# A nanobody on a MobA-like NTP transferase domain

The surface covered by this nanobody combined glycine-rich loops, short stretches of strand and helix, and scattered acidic and basic side chains. It belonged to a MobA-like NTP transferase domain-containing protein from Actinomycetes. All structures and binding effects described here were predicted by computation, and none was measured.

Target: MPLPPLDLGAIILAGGTAARMGGVDKASIELHGRTLLTHTLDAVIDAGEVVVLGDWVATDRPVTFTREDPHHGGPVAGLLTGLDAFARSPRLVVVLAVDMPNVSMASLARLRAAVAERDGAVLCDLSGRRQLAMVLRADRLRAVRPAYGEEHGMPLHRLLDGLDLVDVPALGAEARDIDSWADLRDLAGPD

Starting nanobody: QVQLVESGGGLVQVGGSLRLSCVVSGSLFSYALIGWYRQAPGKRREMVADILDDDDIKYAGSVKGRFTISRDNAKKTSYLQMNNVKPEDTGVYYCRLVDWDDYWGQGTQVTVSS

Predicted starting complex, target first:
Amino acid sequence: MPLPPLDLGAIILAGGTAARMGGVDKASIELHGRTLLTHTLDAVIDAGEVVVLGDWVATDRPVTFTREDPHHGGPVAGLLTGLDAFARSPRLVVVLAVDMPNVSMASLARLRAAVAERDGAVLCDLSGRRQLAMVLRADRLRAVRPAYGEEHGMPLHRLLDGLDLVDVPALGAEARDIDSWADLRDLAGPD
Amino acid sequence: QVQLVESGGGLVQVGGSLRLSCVVSGSLFSYALIGWYRQAPGKRREMVADILDDDDIKYAGSVKGRFTISRDNAKKTSYLQMNNVKPEDTGVYYCRLVDWDDYWGQGTQVTVSS
């Protein structure tokens, strides 16, 4: 009797030292008293397994920490390594960058609903630019996998061009990311 | 949206040093790969160095030990420190950023002379 497939997995791109601001790991930076990793983990509480691409930090739920393989493979290698790290193959995989703390469980529910019969859904900002907040069919993502070692220097769109993706407009500050101390101050401020 | 602007190119004597800068404007993912490429007259564009993070750096064999790549994500800037330059380092140096898309700067000329 076959085991039922995992319905939802999550891959969080937290980055190593490249995800730092002034020597501080982005995943550990606090917004409204909670780390960016914690904000991201809350958004994916429905995921049966969570893989974090980045250095180990303490969490209040079980997650798998790993690093991209091949080394130097960039975001494509990170995504595919995360896909390979699941103990049970998921039907759908959430992909989130840690620096988008306003992507919520409700945001991901909209993305999941938008997948419908397509290969995935991706959050887009007001200018139509795709963000690292998406839900993909795992079997479709595996089907577009490049040969090992070809991930170096590959932009995400080249990997995902083979997928039938729907763009989902962001609401409010969902597409706001944190790349600098000024960004953090803006999001943490009184308004 | 995303724009890359290189600076710091110019004339440098053999054995000298030069520091190139690439300032990125617009949004970028924190997981982006940043690279430097160069093109000498009559040759193909070649990778010089790229950096994902401080412990994830790759150099072309011809520049290893002489050039150092770094990044400052808070300033959205990458640096290429060129030391002990040689005539074969002459060319146009391009900054590259890879996240969702593949972005290139317009390049900055480096000329090594005696």

Residues were numbered sequentially along each chain, without an antibody numbering scheme. Every substitution was made in the nanobody, and each design was built on and compared with the running best.

## Contacts across the three CDRs

The substitution p.Arg96Tyr was computed to be unfavorable. In CDR3, Arg96 had hydrogen-bonded to the backbone of target Gly153, and with tyrosine no reliable pose emerged. A rigid, neutral ring may have been a poor substitute for arginine's long, flexible hydrogen-bond donor.

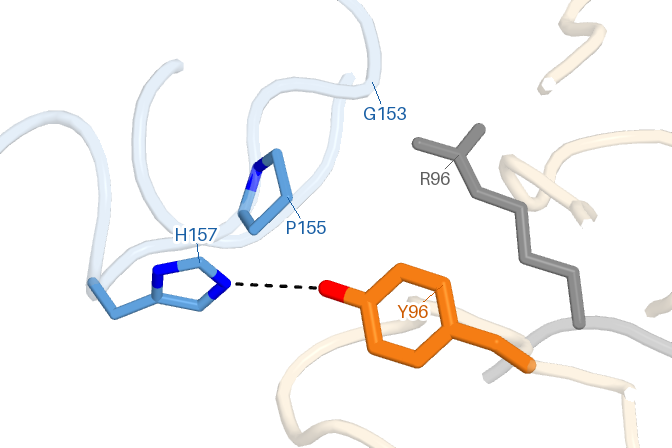
p.Arg96Tyr beside target Gly153, Pro155 and His157, with the old side chain gray, the new one orange and target residues blue. Each close-up shows one of several predicted models, with close polar atoms joined by dashes; only those that persist from model to model count as bonds in the text.

With p.Tyr31Arg + p.Asp56Asn + p.Asp102Glu, the modelled interface deteriorated. Tyr31 in CDR1 had rested on target Leu13, Gly15, Gly74 and Pro75 and hydrogen-bonded to Glu68. Asp56 in CDR2 had bonded to target His71 and His72, while Asp102 in CDR3 lay against target Pro155. The variant could not be placed with confidence. Losing the aromatic ring was a plausible cause, though not an isolated one.

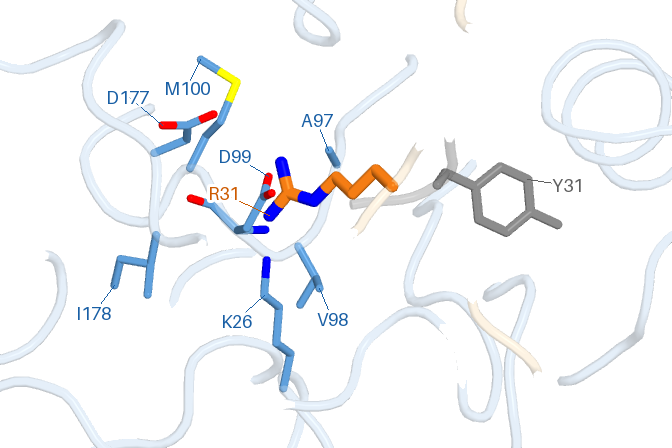
p.Tyr31Arg overlaid on the earlier pose, near target Lys26, Asp99 and Asp177.

## CDR1 and its neighbors

The substitution p.Ser30Thr was computed to be about neutral. Threonine kept serine's hydrogen bond to target Asp99, added one to Lys26 and touched Ala19. The shared hydroxyl probably mattered more than these additions, and serine was retained.

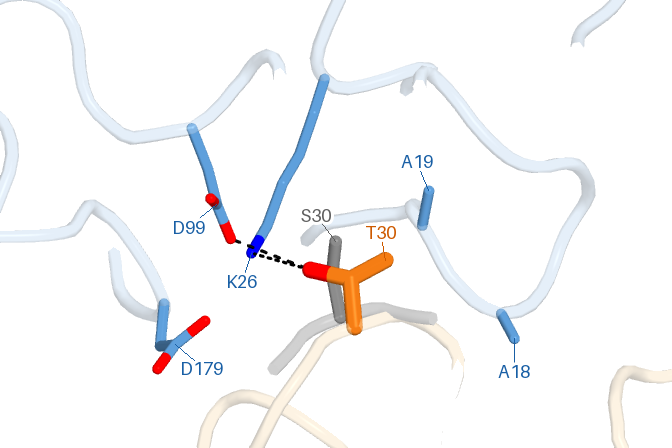
p.Ser30Thr among target Ala19, Lys26 and Asp99.

The combination p.Leu28Ile + p.Leu52Tyr + p.Asp53Glu was computed to be unfavorable. Leu28 had only grazed the target, whereas in CDR2 Leu52 had lain against target Gly74, and Asp53 against Thr17 and Ala18. No dependable pose resulted. Larger side chains may have crowded these loops, but the individual effects were unresolved.

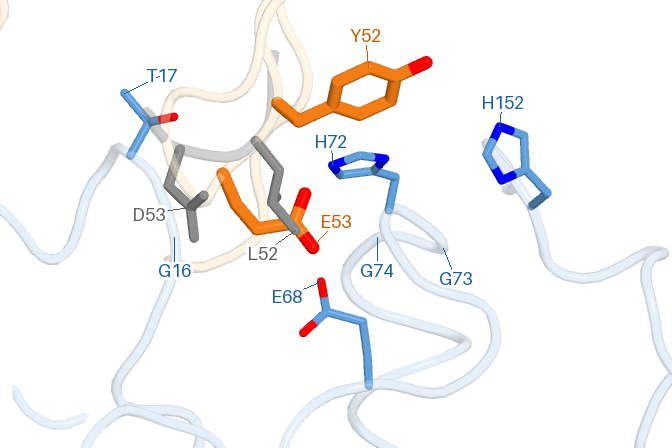
p.Asp53Glu and p.Leu52Tyr near target Thr17, Glu68 and Gly74.

The modelled interface also deteriorated with p.Tyr31Thr, which left the binding pose uncertain. Threonine offered a hydroxyl but was presumably too short to cover target Leu13 and Pro75 or reach Glu68. Together with the arginine variant, this suggested a need for tyrosine's broad, flat ring.

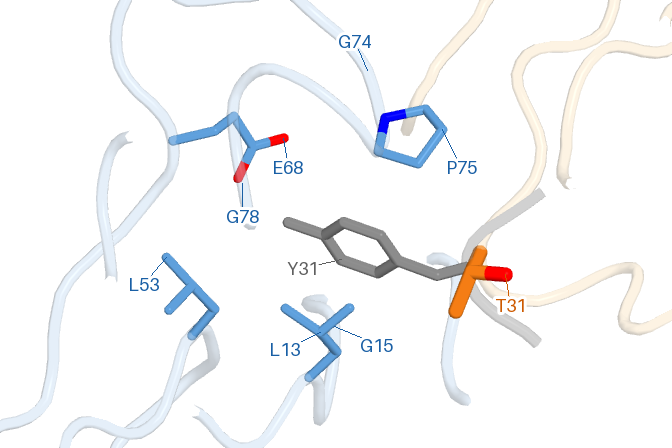
p.Tyr31Thr beside target Leu13, Gly15, Glu68 and Pro75.

For p.Leu28Arg + p.Asp53Thr + p.Arg96Gly, the computed effect was unfavorable. The design replaced the marginal Leu28, removed a charge beside target Thr17 and Ala18, and deleted the side chain that bonded to target Gly153. It yielded no trustworthy pose. That fitted a role for Arg96 without excluding the other substitutions.

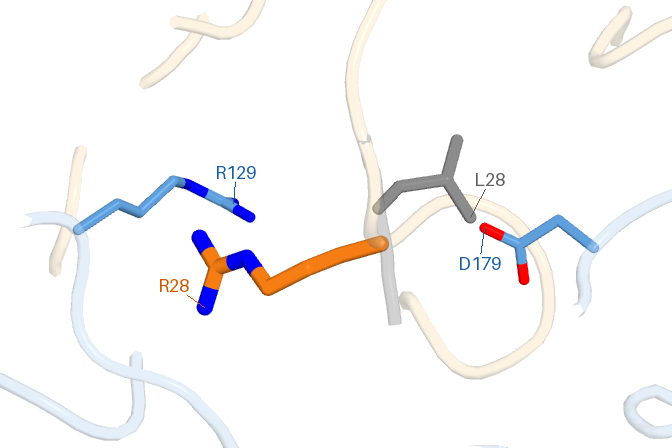
p.Leu28Arg overlaid on the earlier pose, near target Arg129 and Asp179.

## CDR3 at the Leu156 helix, and the flanking loops

With p.Trp100Met, the modelled interface improved greatly, and this design became the running best. In CDR3, Trp100 had contacted target Val122, Arg130, Gln131, Met134, Leu156, His157 and Leu160, and hydrogen-bonded to the Arg130 backbone. Methionine touched less, keeping Arg130, Leu156 and Leu160, but preserved the backbone pairing with Leu156 and His157. In CDR1, Ser27 gained a hydrogen bond to target Asp177, and the Leu28 backbone gained one to target Asp179. A slender, flexible hydrophobic chain may have let the whole nanobody seat better than the bulky indole had allowed.

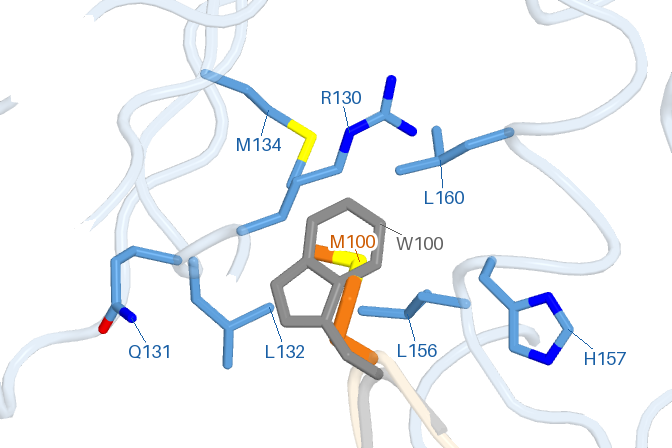
p.Trp100Met among target Arg130, Met134, Leu156, His157 and Leu160.

The set p.Ser27Asn + p.Ser30Phe + p.Arg96Lys was computed to be strongly unfavorable. Ser27 had bonded to target Asp177, Ser30 to target Lys26 and Asp99, and Arg96 to the target Gly153 backbone. No convincing pose remained. Phenylalanine brought bulk without a hydroxyl, and lysine kept arginine's charge without its geometry, so several causes were possible.

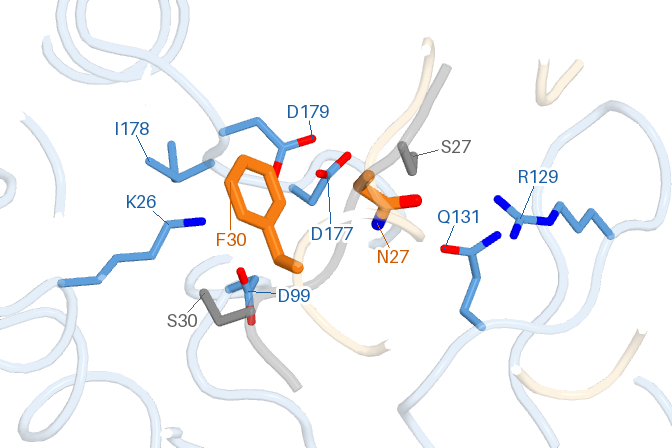
p.Ser30Phe and p.Ser27Asn overlaid on the earlier pose, near target Lys26, Asp99 and Asp177.

## CDR2 and the edges of the site

The substitution p.Asp55Val was computed to be favorable and was carried forward. The nanobody's Asp55 had formed a salt bridge with target Arg67 and a backbone hydrogen bond to His71, but it also sat near the target's own Asp55. Valine only brushed Arg67. Elsewhere, nanobody Leu33 met target Gly74, and framework Asn73 bonded to the target Ala19 backbone. Relief of like-charge repulsion may have outweighed the lost salt bridge.

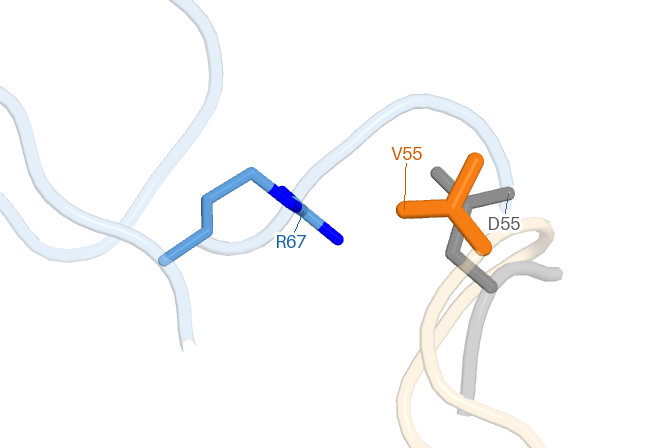
p.Asp55Val beside target Arg67.

Under p.Leu28Arg + p.Phe29Asn + p.Lys58Ser, the modelled interface deteriorated. Arg28 lacked leucine's backbone bond to target Asp179. Phe29 had spanned target Asp99, Met100, Leu132 and Asp177, whereas asparagine touched Leu132 and made a backbone bond to Asp177. In CDR2, Ser58 scarcely reached target His152, where lysine had lain against both His71 and His152. Nanobody Ser27 also lost its hydrogen bond. Thinner packing overall was a likely explanation.

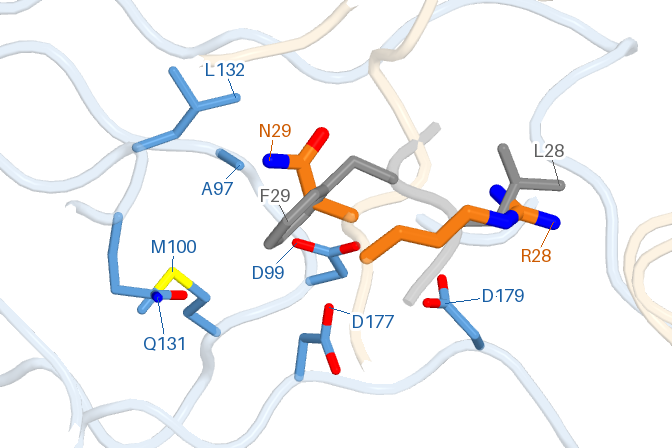
p.Phe29Asn and p.Leu28Arg near target Met100, Leu132, Asp177 and Asp179.

## CDR3 and its partners around Pro75 and Pro155

The modelled interface deteriorated sharply with p.Tyr31Arg + p.Met100Tyr + p.Asp102Glu. The design removed the ring lying on target Leu13 and Pro75, returned an aromatic group to the site beside target Leu156, and lengthened the acid against target Pro155. Its pose could not be established. The changes at positions 31 and 100 both ran against earlier preferences and might have compounded each other.

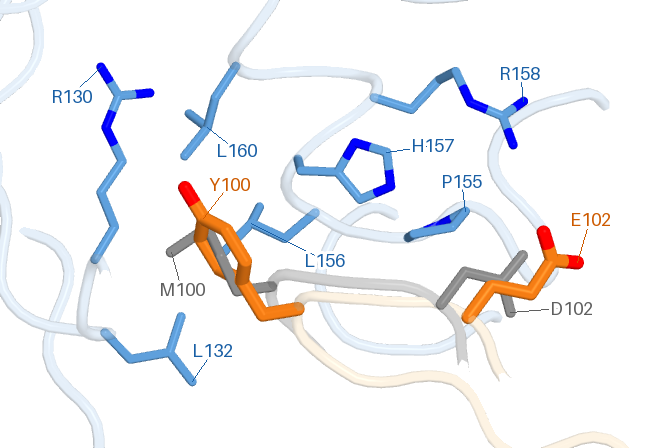
p.Met100Tyr and p.Asp102Glu near target Arg130, Pro155, Leu156 and Leu160.

The combination p.Lys58Asn + p.Asp101Tyr + p.Asp102Glu was computed to be favorable, making it the running best. Asn58 exchanged lysine's contacts with target His71 and His152 for a hydrogen bond to the Pro70 backbone. Where Asp101 had touched only target His157, tyrosine also lay against Arg129 and bonded to the Arg130 backbone. Glu102 kept the contact with target Pro155. The new backbone bonds offered a plausible explanation, although no substitution could be credited alone. Glu102, present in earlier unfavorable designs, was evidently tolerated here.

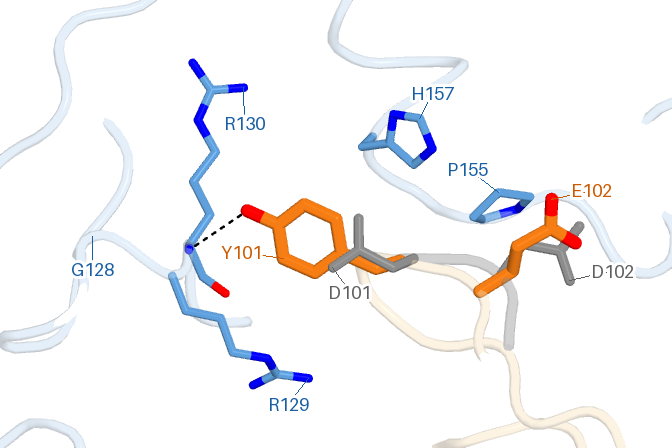
p.Asp101Tyr and p.Asp102Glu beside target Arg129, Arg130, Pro155 and His157.

## The glycine-rich loops and the rim

For p.Leu33Pro + p.Asp50Glu + p.Asp53Arg, the computed effect was unfavorable. Proline shifted a CDR1 contact from target Gly73 to Pro75, and Glu50 kept the hydrogen bond to target His152. Asp53 had by now bonded to the target Gly16 backbone and paired with Arg67. Arginine lost both interactions and paired with target Glu68, while bringing a positive charge near Arg67. That repulsion, or proline's backbone constraint, may have been responsible.

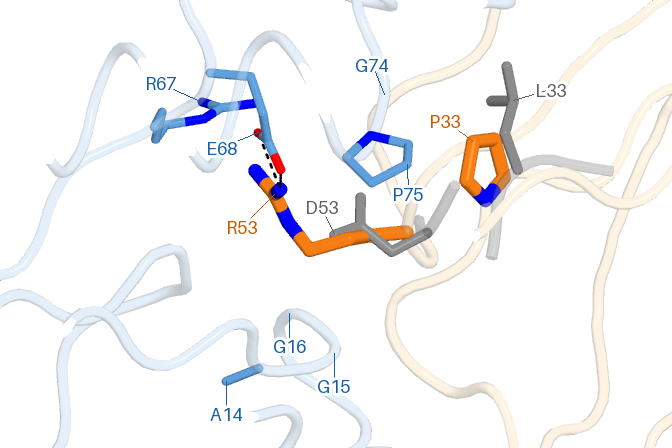
p.Asp53Arg and p.Leu33Pro near target Gly16, Arg67, Glu68 and Pro75.

With p.Asn58Val, the modelled interface deteriorated. Valine touched target His72, but its side chain could not hydrogen-bond to the Pro70 backbone. Nanobody Tyr31 and Leu33 also lost contact with target Ala14 and Gly73, respectively. This single substitution supported the value of asparagine's amide.

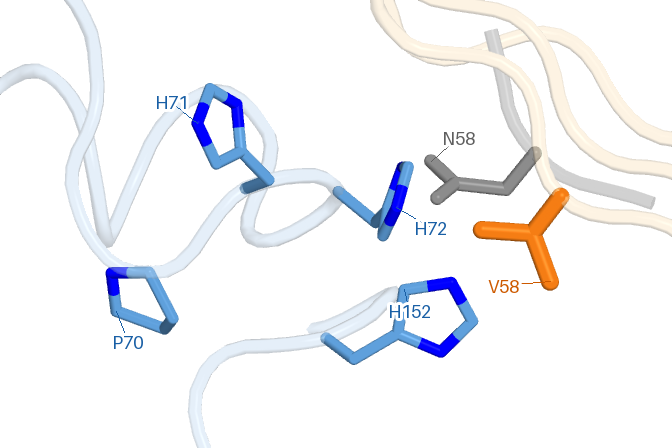
p.Asn58Val beside target Pro70, His71, His72 and His152.

The substitution p.Leu28Ile left the modelled interface essentially unchanged. Isoleucine kept leucine's contact with target Asp177 and added Leu132. This rim position appeared to accept either shape, and leucine was retained.

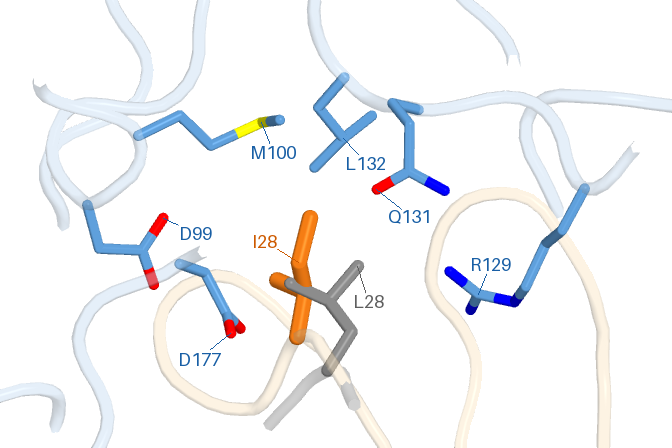
p.Leu28Ile near target Leu132 and Asp177.

## The interface as a whole

The best design carried p.Asp55Val + p.Lys58Asn + p.Trp100Met + p.Asp101Tyr + p.Asp102Glu. Its modelled interface was confidently placed and greatly improved over the start.

Final nanobody: QVQLVESGGGLVQVGGSLRLSCVVSGSLFSYALIGWYRQAPGKRREMVADILDDVDINYAGSVKGRFTISRDNAKKTSYLQMNNVKPEDTGVYYCRLVDMYEYWGQGTQVTVSS

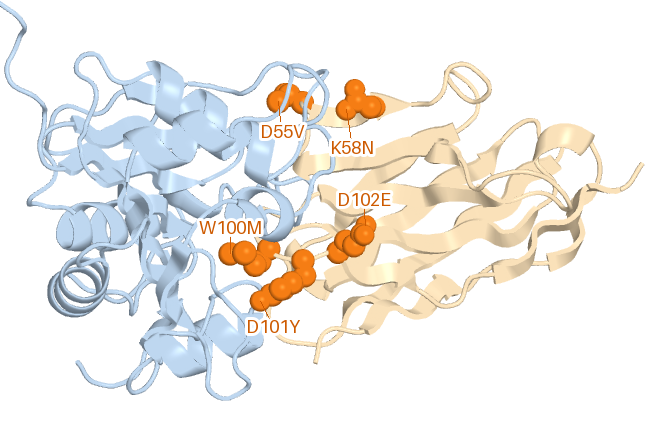
The final complex, with the target pale blue, the nanobody pale orange and the substituted side chains as orange spheres.

The predictions favored an interface carried by CDR3, with a flexible hydrophobic methionine at nanobody position 100 against target Leu156 and Leu160, and backbone pairing to Leu156 and His157. They also favored Arg96 reaching target Gly153, the Tyr31 ring covering target Leu13 and Pro75, and the Asn58 amide bonding to target Pro70. A small hydroxyl side chain suited position 30, and neutral valine suited position 55. Tyr101 and the acidic Asp53 made useful-looking contacts, but were tested only in combinations.

The predictions argued against bulky aromatics at nanobody position 100, replacing Tyr31 or Arg96, valine at 58, and an acid at 55 facing the target's Asp55. Additional contacts alone did not guarantee better predicted binding to this surface.